# Editing a nanobody against a Mycolicibacterium helix-turn-helix protein

A lone aspartate stood on a helix in the target site, which also took in hydrophobic side chains and an exposed strand. The target was a helix-turn-helix domain protein from Mycolicibacterium, and the binder a 117-residue nanobody. No experiment stands behind these structures or binding outcomes; all are predictions.

Target sequence: MENTRVDEAAAYFADRLRTLMGGHLAVQPRTGRQRRVTPLSVHRMLQVEHPDLKLSQTQWYRYCNGVASPRLNEVCAVADIFGVTPSYFVRDTHPH

Starting nanobody: QVQLVESGGGLVQAGDSLRLSCAASGRTFSRYEAGWFRQAPGKERERVASISPSGGSTDYADSVKGRFTISRDNAKRTLYLQMNTLKPEDTAVYYCAAGRAGLYGYWGQGTQVTVSS

Folding the sequences together gives this model.
Amino acid sequence: MENTRVDEAAAYFADRLRTLMGGHLAVQPRTGRQRRVTPLSVHRMLQVEHPDLKLSQTQWYRYCNGVASPRLNEVCAVADIFGVTPSYFVRDTHPH
Amino acid sequence: QVQLVESGGGLVQAGDSLRLSCAASGRTFSRYEAGWFRQAPGKERERVASISPSGGSTDYADSVKGRFTISRDNAKRTLYLQMNTLKPEDTAVYYCAAGRAGLYGYWGQGTQVTVSS
């Protein structure tokens, strides 16, 4: 019993997002204060930078936890926030 | 997506000036905000200066205001830090960094700056 492509895509997105969040520093421009990147902070940035997504916090956390796959336009918006290409979040068929 | 390489570090005396450069690979550098960070032994990395993608807005740590100037040349994909009136407390490894929306995820390997008294 396995719907592996949807489950793999959701898990892959969540894993890649977690890696990006752990590898980035959030820096307040005026003070230089550094903060860890959190799912909530990314959601807030998505709401500011991509308001037409209309992505709820509840659905966003489902993506972060790997229990739902984002739509393609949502993947592109997250990629834009982090300055990566959307392919960063999409499993490559050539793993090596 | 962007590789960053710092240069221009070295050993100087207090009061000297030094100019750091950061070469960026990739055509998207101009879309990123950029900054210089530094880390002295045993201390946390700190932001020294940051600059907007266009170069129109800059921010500085209080400890370097008036002495350091960040700039960028997007046509050459290069970030600069002009460091004047250097003090021993400026001794650190200096890192070039880039990102978007205050999120810095691209980092160079660092260049050592040592200021002797």

Numbering is sequential along each chain and follows no antibody scheme. In the starting model, the binder's CDR3 loop paired with the target strand through backbone hydrogen bonds, Gly102 to target Val27 and Tyr104 to target Leu25. Binder Leu103 lay against target His24, Ala26, Met45 and Phe82, while binder Arg100 formed a salt bridge with the aspartate, Asp80. Each variant was built on the incumbent, the best design so far, and compared with it.

## S50R+G105P

S50R+G105P left the predicted hold on the target looser than the incumbent's. Binder Ser50 had only grazed target Pro29, and binder Gly105 target Gly23 and His24. The variant had no reliable pose, so neither edit could be singled out. Both were dropped.

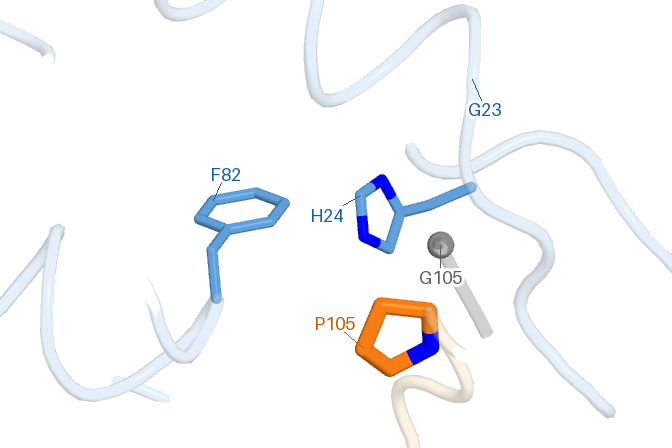
G105P near target Gly23, His24 and Phe82, with the old residue gray, the new one orange and target residues blue. The close-ups each come from a single predicted structure, whose polar contacts are dashed; a bond that most other predictions lack is treated as absent in the text.

## A101Y+L103M

Predicted affinity diminished with A101Y+L103M, and the starting design stayed. Binder Ala101 had brushed target Met45, whereas binder Leu103 had been well seated. A flexible methionine may have fitted that seat less well, but the pose was uncertain and the edits were not separated.

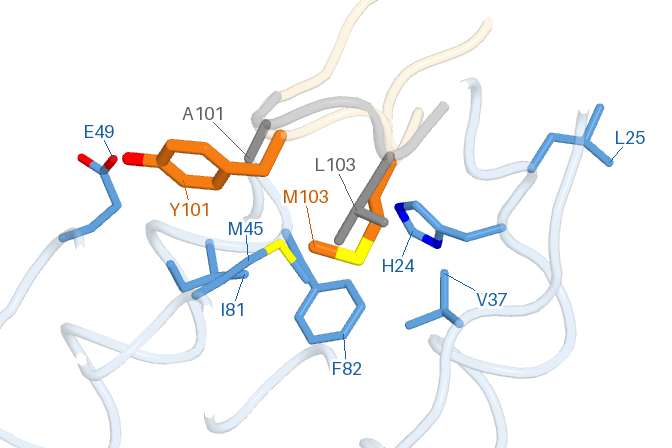
A101Y+L103M near target His24, Met45, Glu49, Ile81 and Phe82.

## E33D

E33D brought a gain in modelled complex formation and became the incumbent. Neither glutamate nor the shorter aspartate at this CDR1 position kept steady contact with the target, so the contacts did not explain the result.

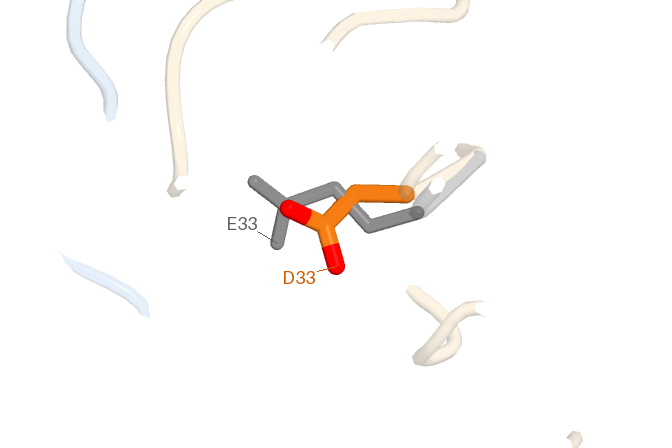
E33D, with no target residue close enough to draw.

## Y104F

With Y104F, predicted binding deteriorated sharply, and tyrosine was kept. Binder Tyr104 had rested on target Val27 while pairing with target Leu25. Removing its hydroxyl left no dependable pose, which the old contacts did not explain, since that pairing used only backbone atoms.

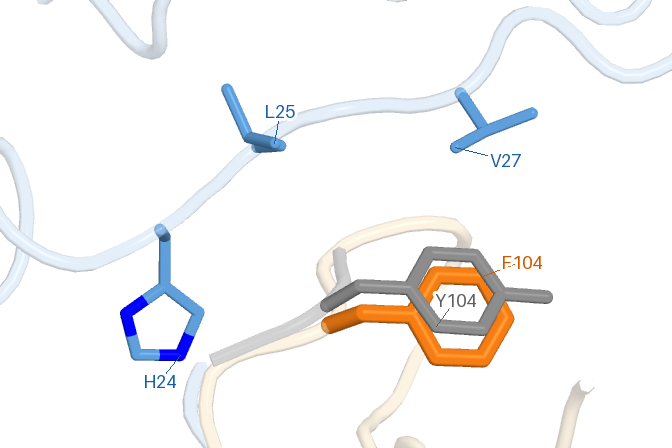
Y104F beside target His24, Leu25 and Val27.

## A101F

A101F tightened the predicted hold and was carried forward. Where alanine had scarcely reached target Met45 and Glu49, the ring packed against both and against target Asp80 and Ile81. Binder Arg100 also gained packing on target Gly83. The larger side chain probably covered helical surface that alanine had left bare.

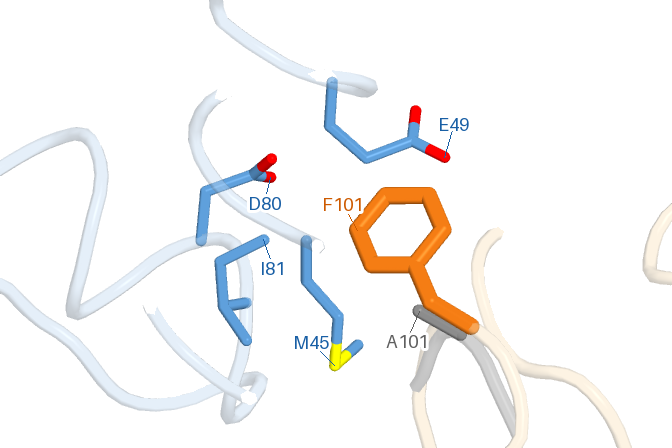
A101F among target Met45, Glu49, Asp80 and Ile81.

## Y32L

Computed affinity fell steeply with Y32L, which was discarded. Binder Tyr32, in CDR1, had hydrogen-bonded to the backbone of target Gly83; leucine, with no polar group, made no lasting contact. New packing of binder Phe37 on target Leu25 and binder Arg100 on target Asp80 apparently could not compensate.

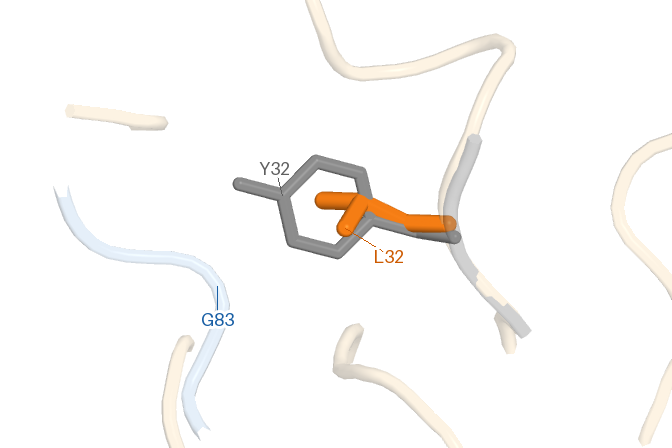
Y32L near target Gly83.

## G105I

G105I caused a large loss in predicted complex formation and was set aside. Binder Gly105 had skimmed target Gly23 and His24, and the variant could not be placed with confidence. A branched side chain may have crowded that spot or strained the loop.

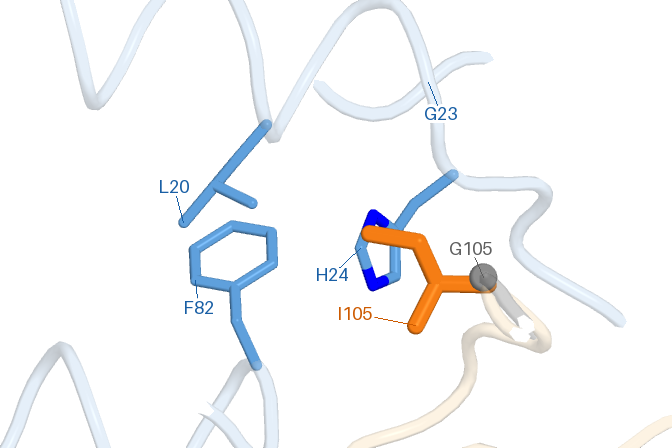
G105I laid onto the earlier design's pose, near target Leu20, Gly23, His24 and Phe82.

## F101A+G105L

Modelled binding deteriorated greatly with F101A+G105L, and the incumbent stood. The pair removed the binder ring covering target Met45, Glu49, Asp80 and Ile81 and added bulk near target His24. Either could have hurt, and no trustworthy pose emerged to distinguish them.

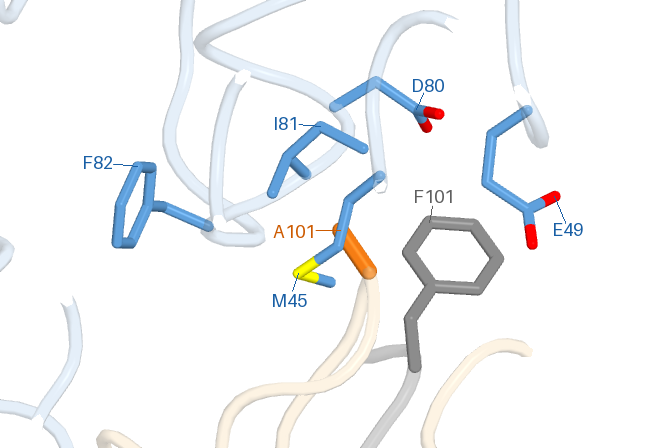
F101A laid onto the earlier design's pose, near target Met45, Glu49, Asp80 and Ile81.

## D59E+F101Y

D59E+F101Y made the expected hold tighter, and both edits were kept. Binder Glu59, in CDR2, lay against target Pro29 as aspartate had. Binder Tyr101 preserved the ring's packing and added a hydrogen bond to target Asp80, a plausible source of the gain, though the edits were not isolated. The result also suggested that methionine had been the liability in A101Y+L103M.

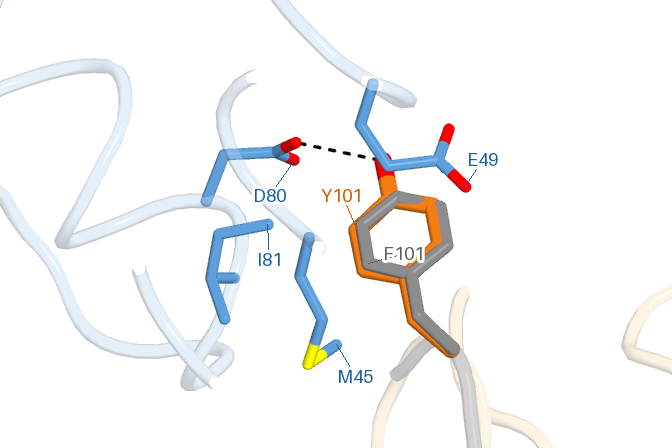
F101Y among target Met45, Glu49, Asp80 and Ile81.

## R100L

Predicted affinity dropped far below the incumbent's with R100L, so arginine stayed. Binder Arg100 had engaged target Asp80 through a salt bridge and a hydrogen bond to its backbone, while leaning on target Gly83. A leucine side chain could supply neither polar interaction, which may be why no reliable pose remained.

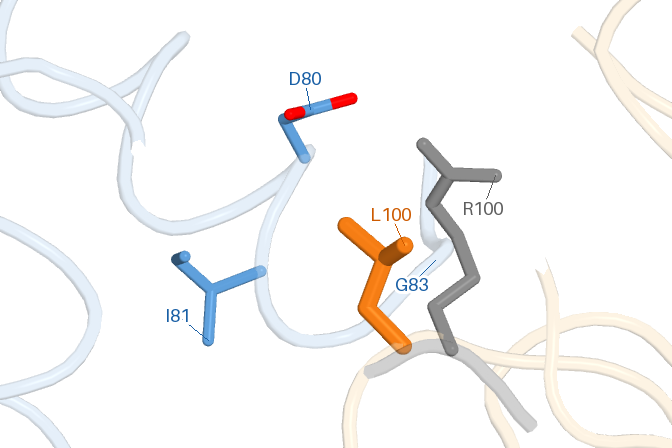
R100L near target Asp80, Ile81 and Gly83.

## Y32S+R100Y

Y32S+R100Y produced a loss in computed complex formation and was not kept. Binder Ser32 lost the hydrogen bond to target Gly83. Binder Tyr100 still covered that glycine but gave up arginine's polar links to target Asp80. Packing alone seemed a poor substitute, though each edit's share was unknown.

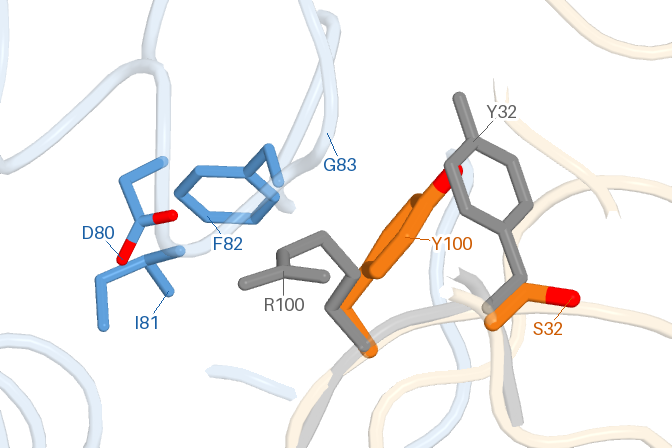
Y32S+R100Y near target Asp80, Ile81, Phe82 and Gly83.

## E59R+Y101L

With E59R+Y101L, predicted binding deteriorated severely, and both edits were dropped. Binder Arg59 gained a hydrogen bond to the backbone of target Pro29 but lay against target Arg30, bringing like charges together. Binder Leu101 kept target Met45, Glu49 and Ile81 but lost Asp80.

Elsewhere, binder Arg47 came off target Val27 and Gly32, and binder Tyr106 lost its bond to the backbone of target Phe82. Repulsion and lost contacts may both have contributed.

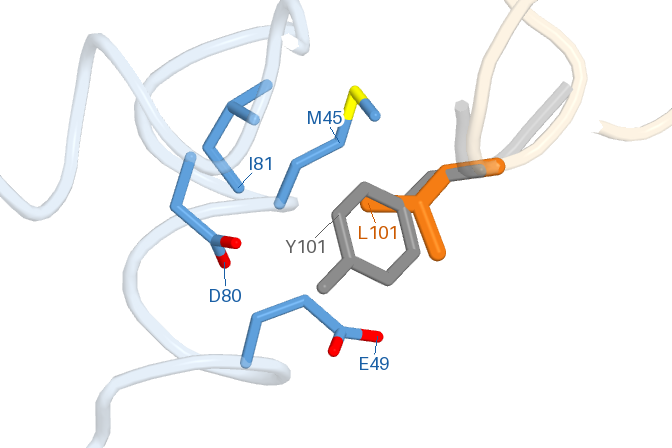
Y101L among target Met45, Glu49, Asp80 and Ile81.

## G102S+Y106W

G102S+Y106W strengthened the modelled hold and became the incumbent. Binder Ser102 kept the backbone pairing with target Val27. Binder Trp106 traded tyrosine's hydrogen bonds to the backbone of target Phe82 and Gly83 for packing against target His24 and Val84, and binder Arg100 lost its bond to the backbone of target Asp80. The broad indole may have outweighed those losses, or serine may have steadied the loop.

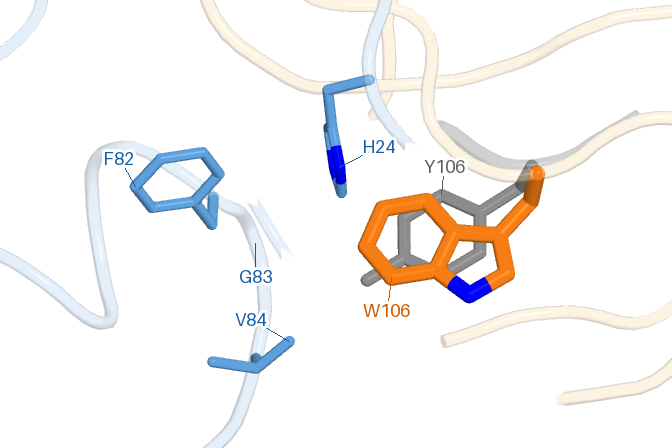
Y106W near target His24, Phe82, Gly83 and Val84.

## G105K

Expected affinity diminished greatly with G105K, and glycine remained. Its light touch on target Gly23 and His24 gave way to an uncertain pose. Flexible, charged lysine fared like branched, hydrophobic isoleucine, suggesting a limit of space or backbone shape.

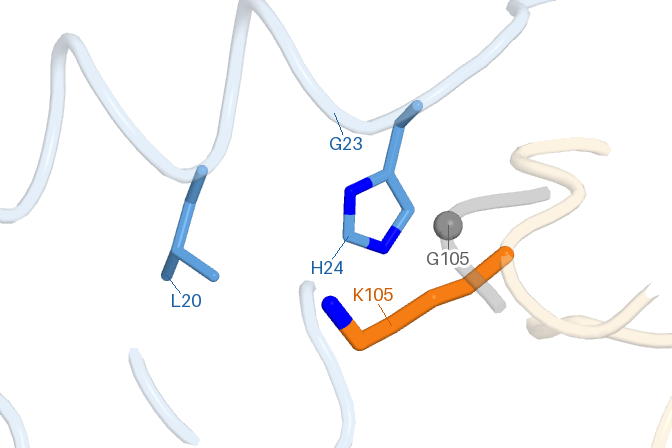
G105K near target Leu20, Gly23 and His24.

## L103Y

L103Y led to a large loss in modelled complex formation and was rejected. Binder Leu103 had nestled against target Ala26, Met45 and Phe82, and the variant found no convincing pose. Tyrosine was probably too large or too polar for this hydrophobic patch.

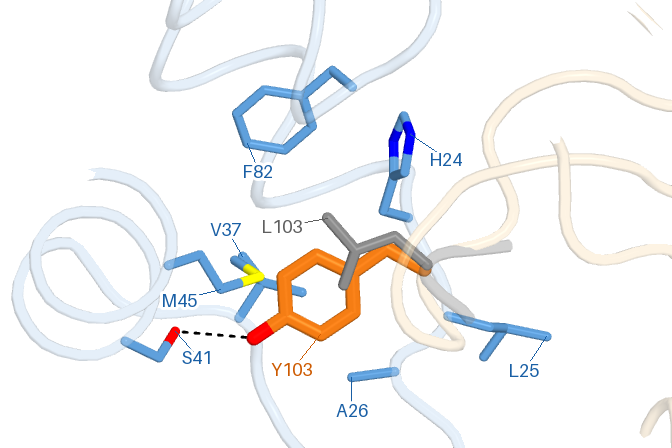
L103Y among target His24, Ala26, Val37, Met45 and Phe82.

## Y104L

Y104L loosened the predicted hold and was not carried forward. Leucine retained both the backbone bond to target Leu25 and the packing on target Val27. Binder Leu103 gained contact with target His24, Val37 and Ile81, while binder Arg47 lost target Val27. Tyrosine may have helped organize its neighbours, but the contacts did not show why leucine cost less than phenylalanine had.

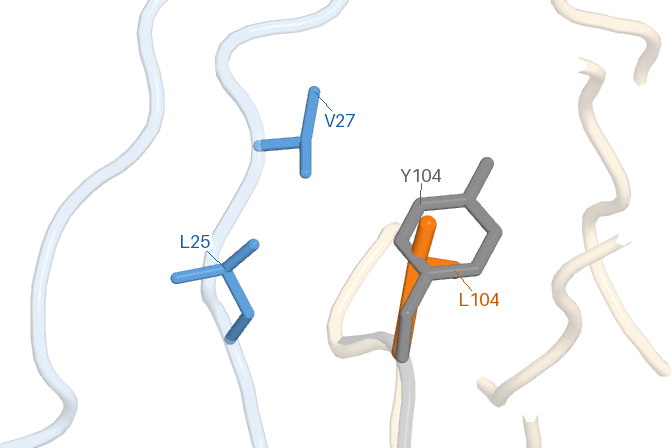
Y104L beside target Leu25 and Val27.

## Y101A+W106Y

Computed affinity fell far with Y101A+W106Y, so neither reversion was kept. Binder Ala101 lost all of tyrosine's contacts on the target helices, and binder Tyr106 merely brushed target Gly83 and Val84. Binder Glu59 reached target Arg30, and binder Arg100 regained the backbone of target Asp80, apparently too little to replace the aromatic packing.

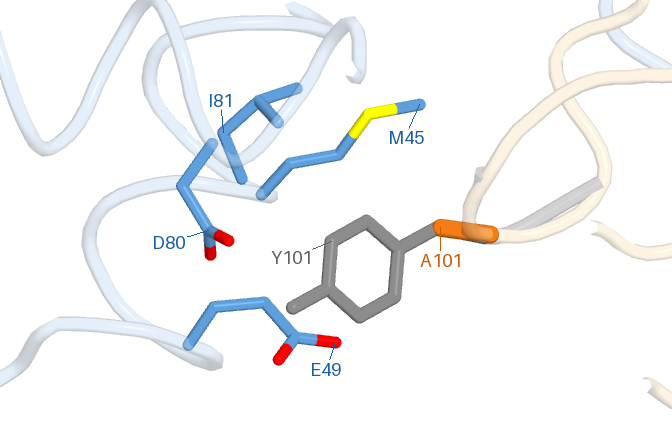
Y101A near target Met45, Glu49, Asp80 and Ile81.

## R100L+G105I

R100L+G105I gave a large loss in predicted complex formation, as each edit had alone, and was discarded. The pose shifted: binder Leu100 left target Asp80 for Arg44 and Met45, and binder Ile105 met target His24, Met45 and Ile81. Binder Gln1 moved from target Val84 to Asp80, while binder Tyr32 and Arg45 lost their hydrogen bonds to the target. The new contacts seemed unable to replace those anchors.

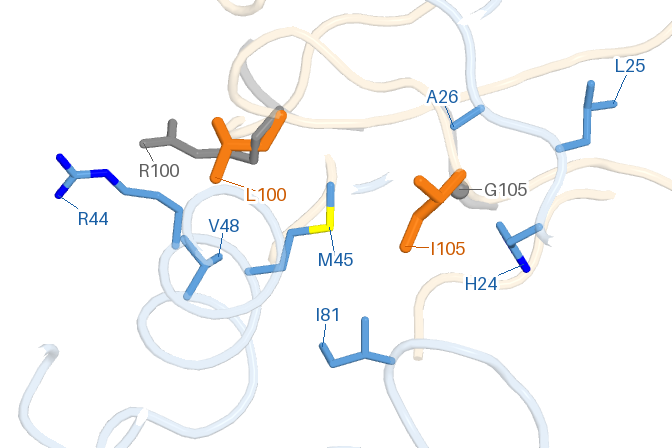
R100L+G105I with the old binder laid onto the new pose, near target His24, Arg44, Met45 and Ile81.

## The final design

The best design was the one reached with G102S+Y106W. It carried E33D+D59E+A101Y+G102S+Y106W relative to the start, was predicted to bind far better, and had a confidently modelled interface.

Final nanobody: QVQLVESGGGLVQAGDSLRLSCAASGRTFSRYDAGWFRQAPGKERERVASISPSGGSTEYADSVKGRFTISRDNAKRTLYLQMNTLKPEDTAVYYCAAGRYSLYGWWGQGTQVTVSS

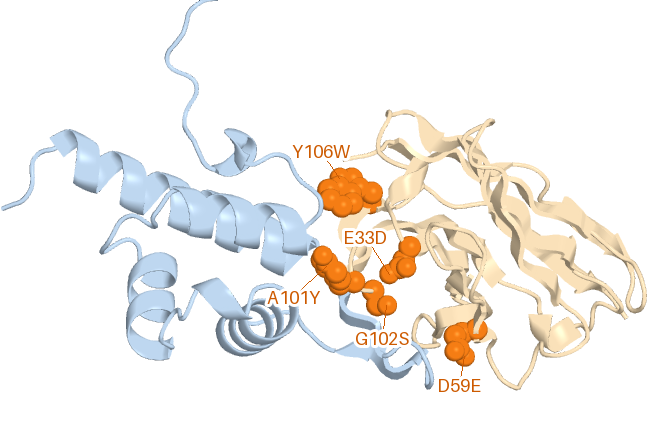
The final complex, with the target pale blue, the binder pale orange and side chains that differ from the start as orange spheres.

## What this target wants from a binder

The predictions favored a CDR3 that paired its backbone with the target strand, binder positions 102 and 104 meeting target Val27 and Leu25, with framework Phe37, Arg47 and Trp107 packed alongside. Around target Asp80, they favored arginine at binder position 100 for the salt bridge and an aromatic ring at 101, where tyrosine added a hydrogen bond.

They also favored binder Leu103 in the hydrophobic patch, Tyr104 over the strand, Tyr32 for reaching the backbone of target Gly83, and glycine at binder position 105. Binder Glu59, Ser102 and Trp106 arrived only in pairs, so their individual worth remained open, and binder Asp33 helped without any steady contact.

The predictions disfavored every replacement tried for binder Gly105, an uncharged residue at 100, tyrosine at 103, and loss of the tyrosines at 32 or 104. A positive charge beside target Arg30 was also suspect, though it was never isolated as the cause of a loss.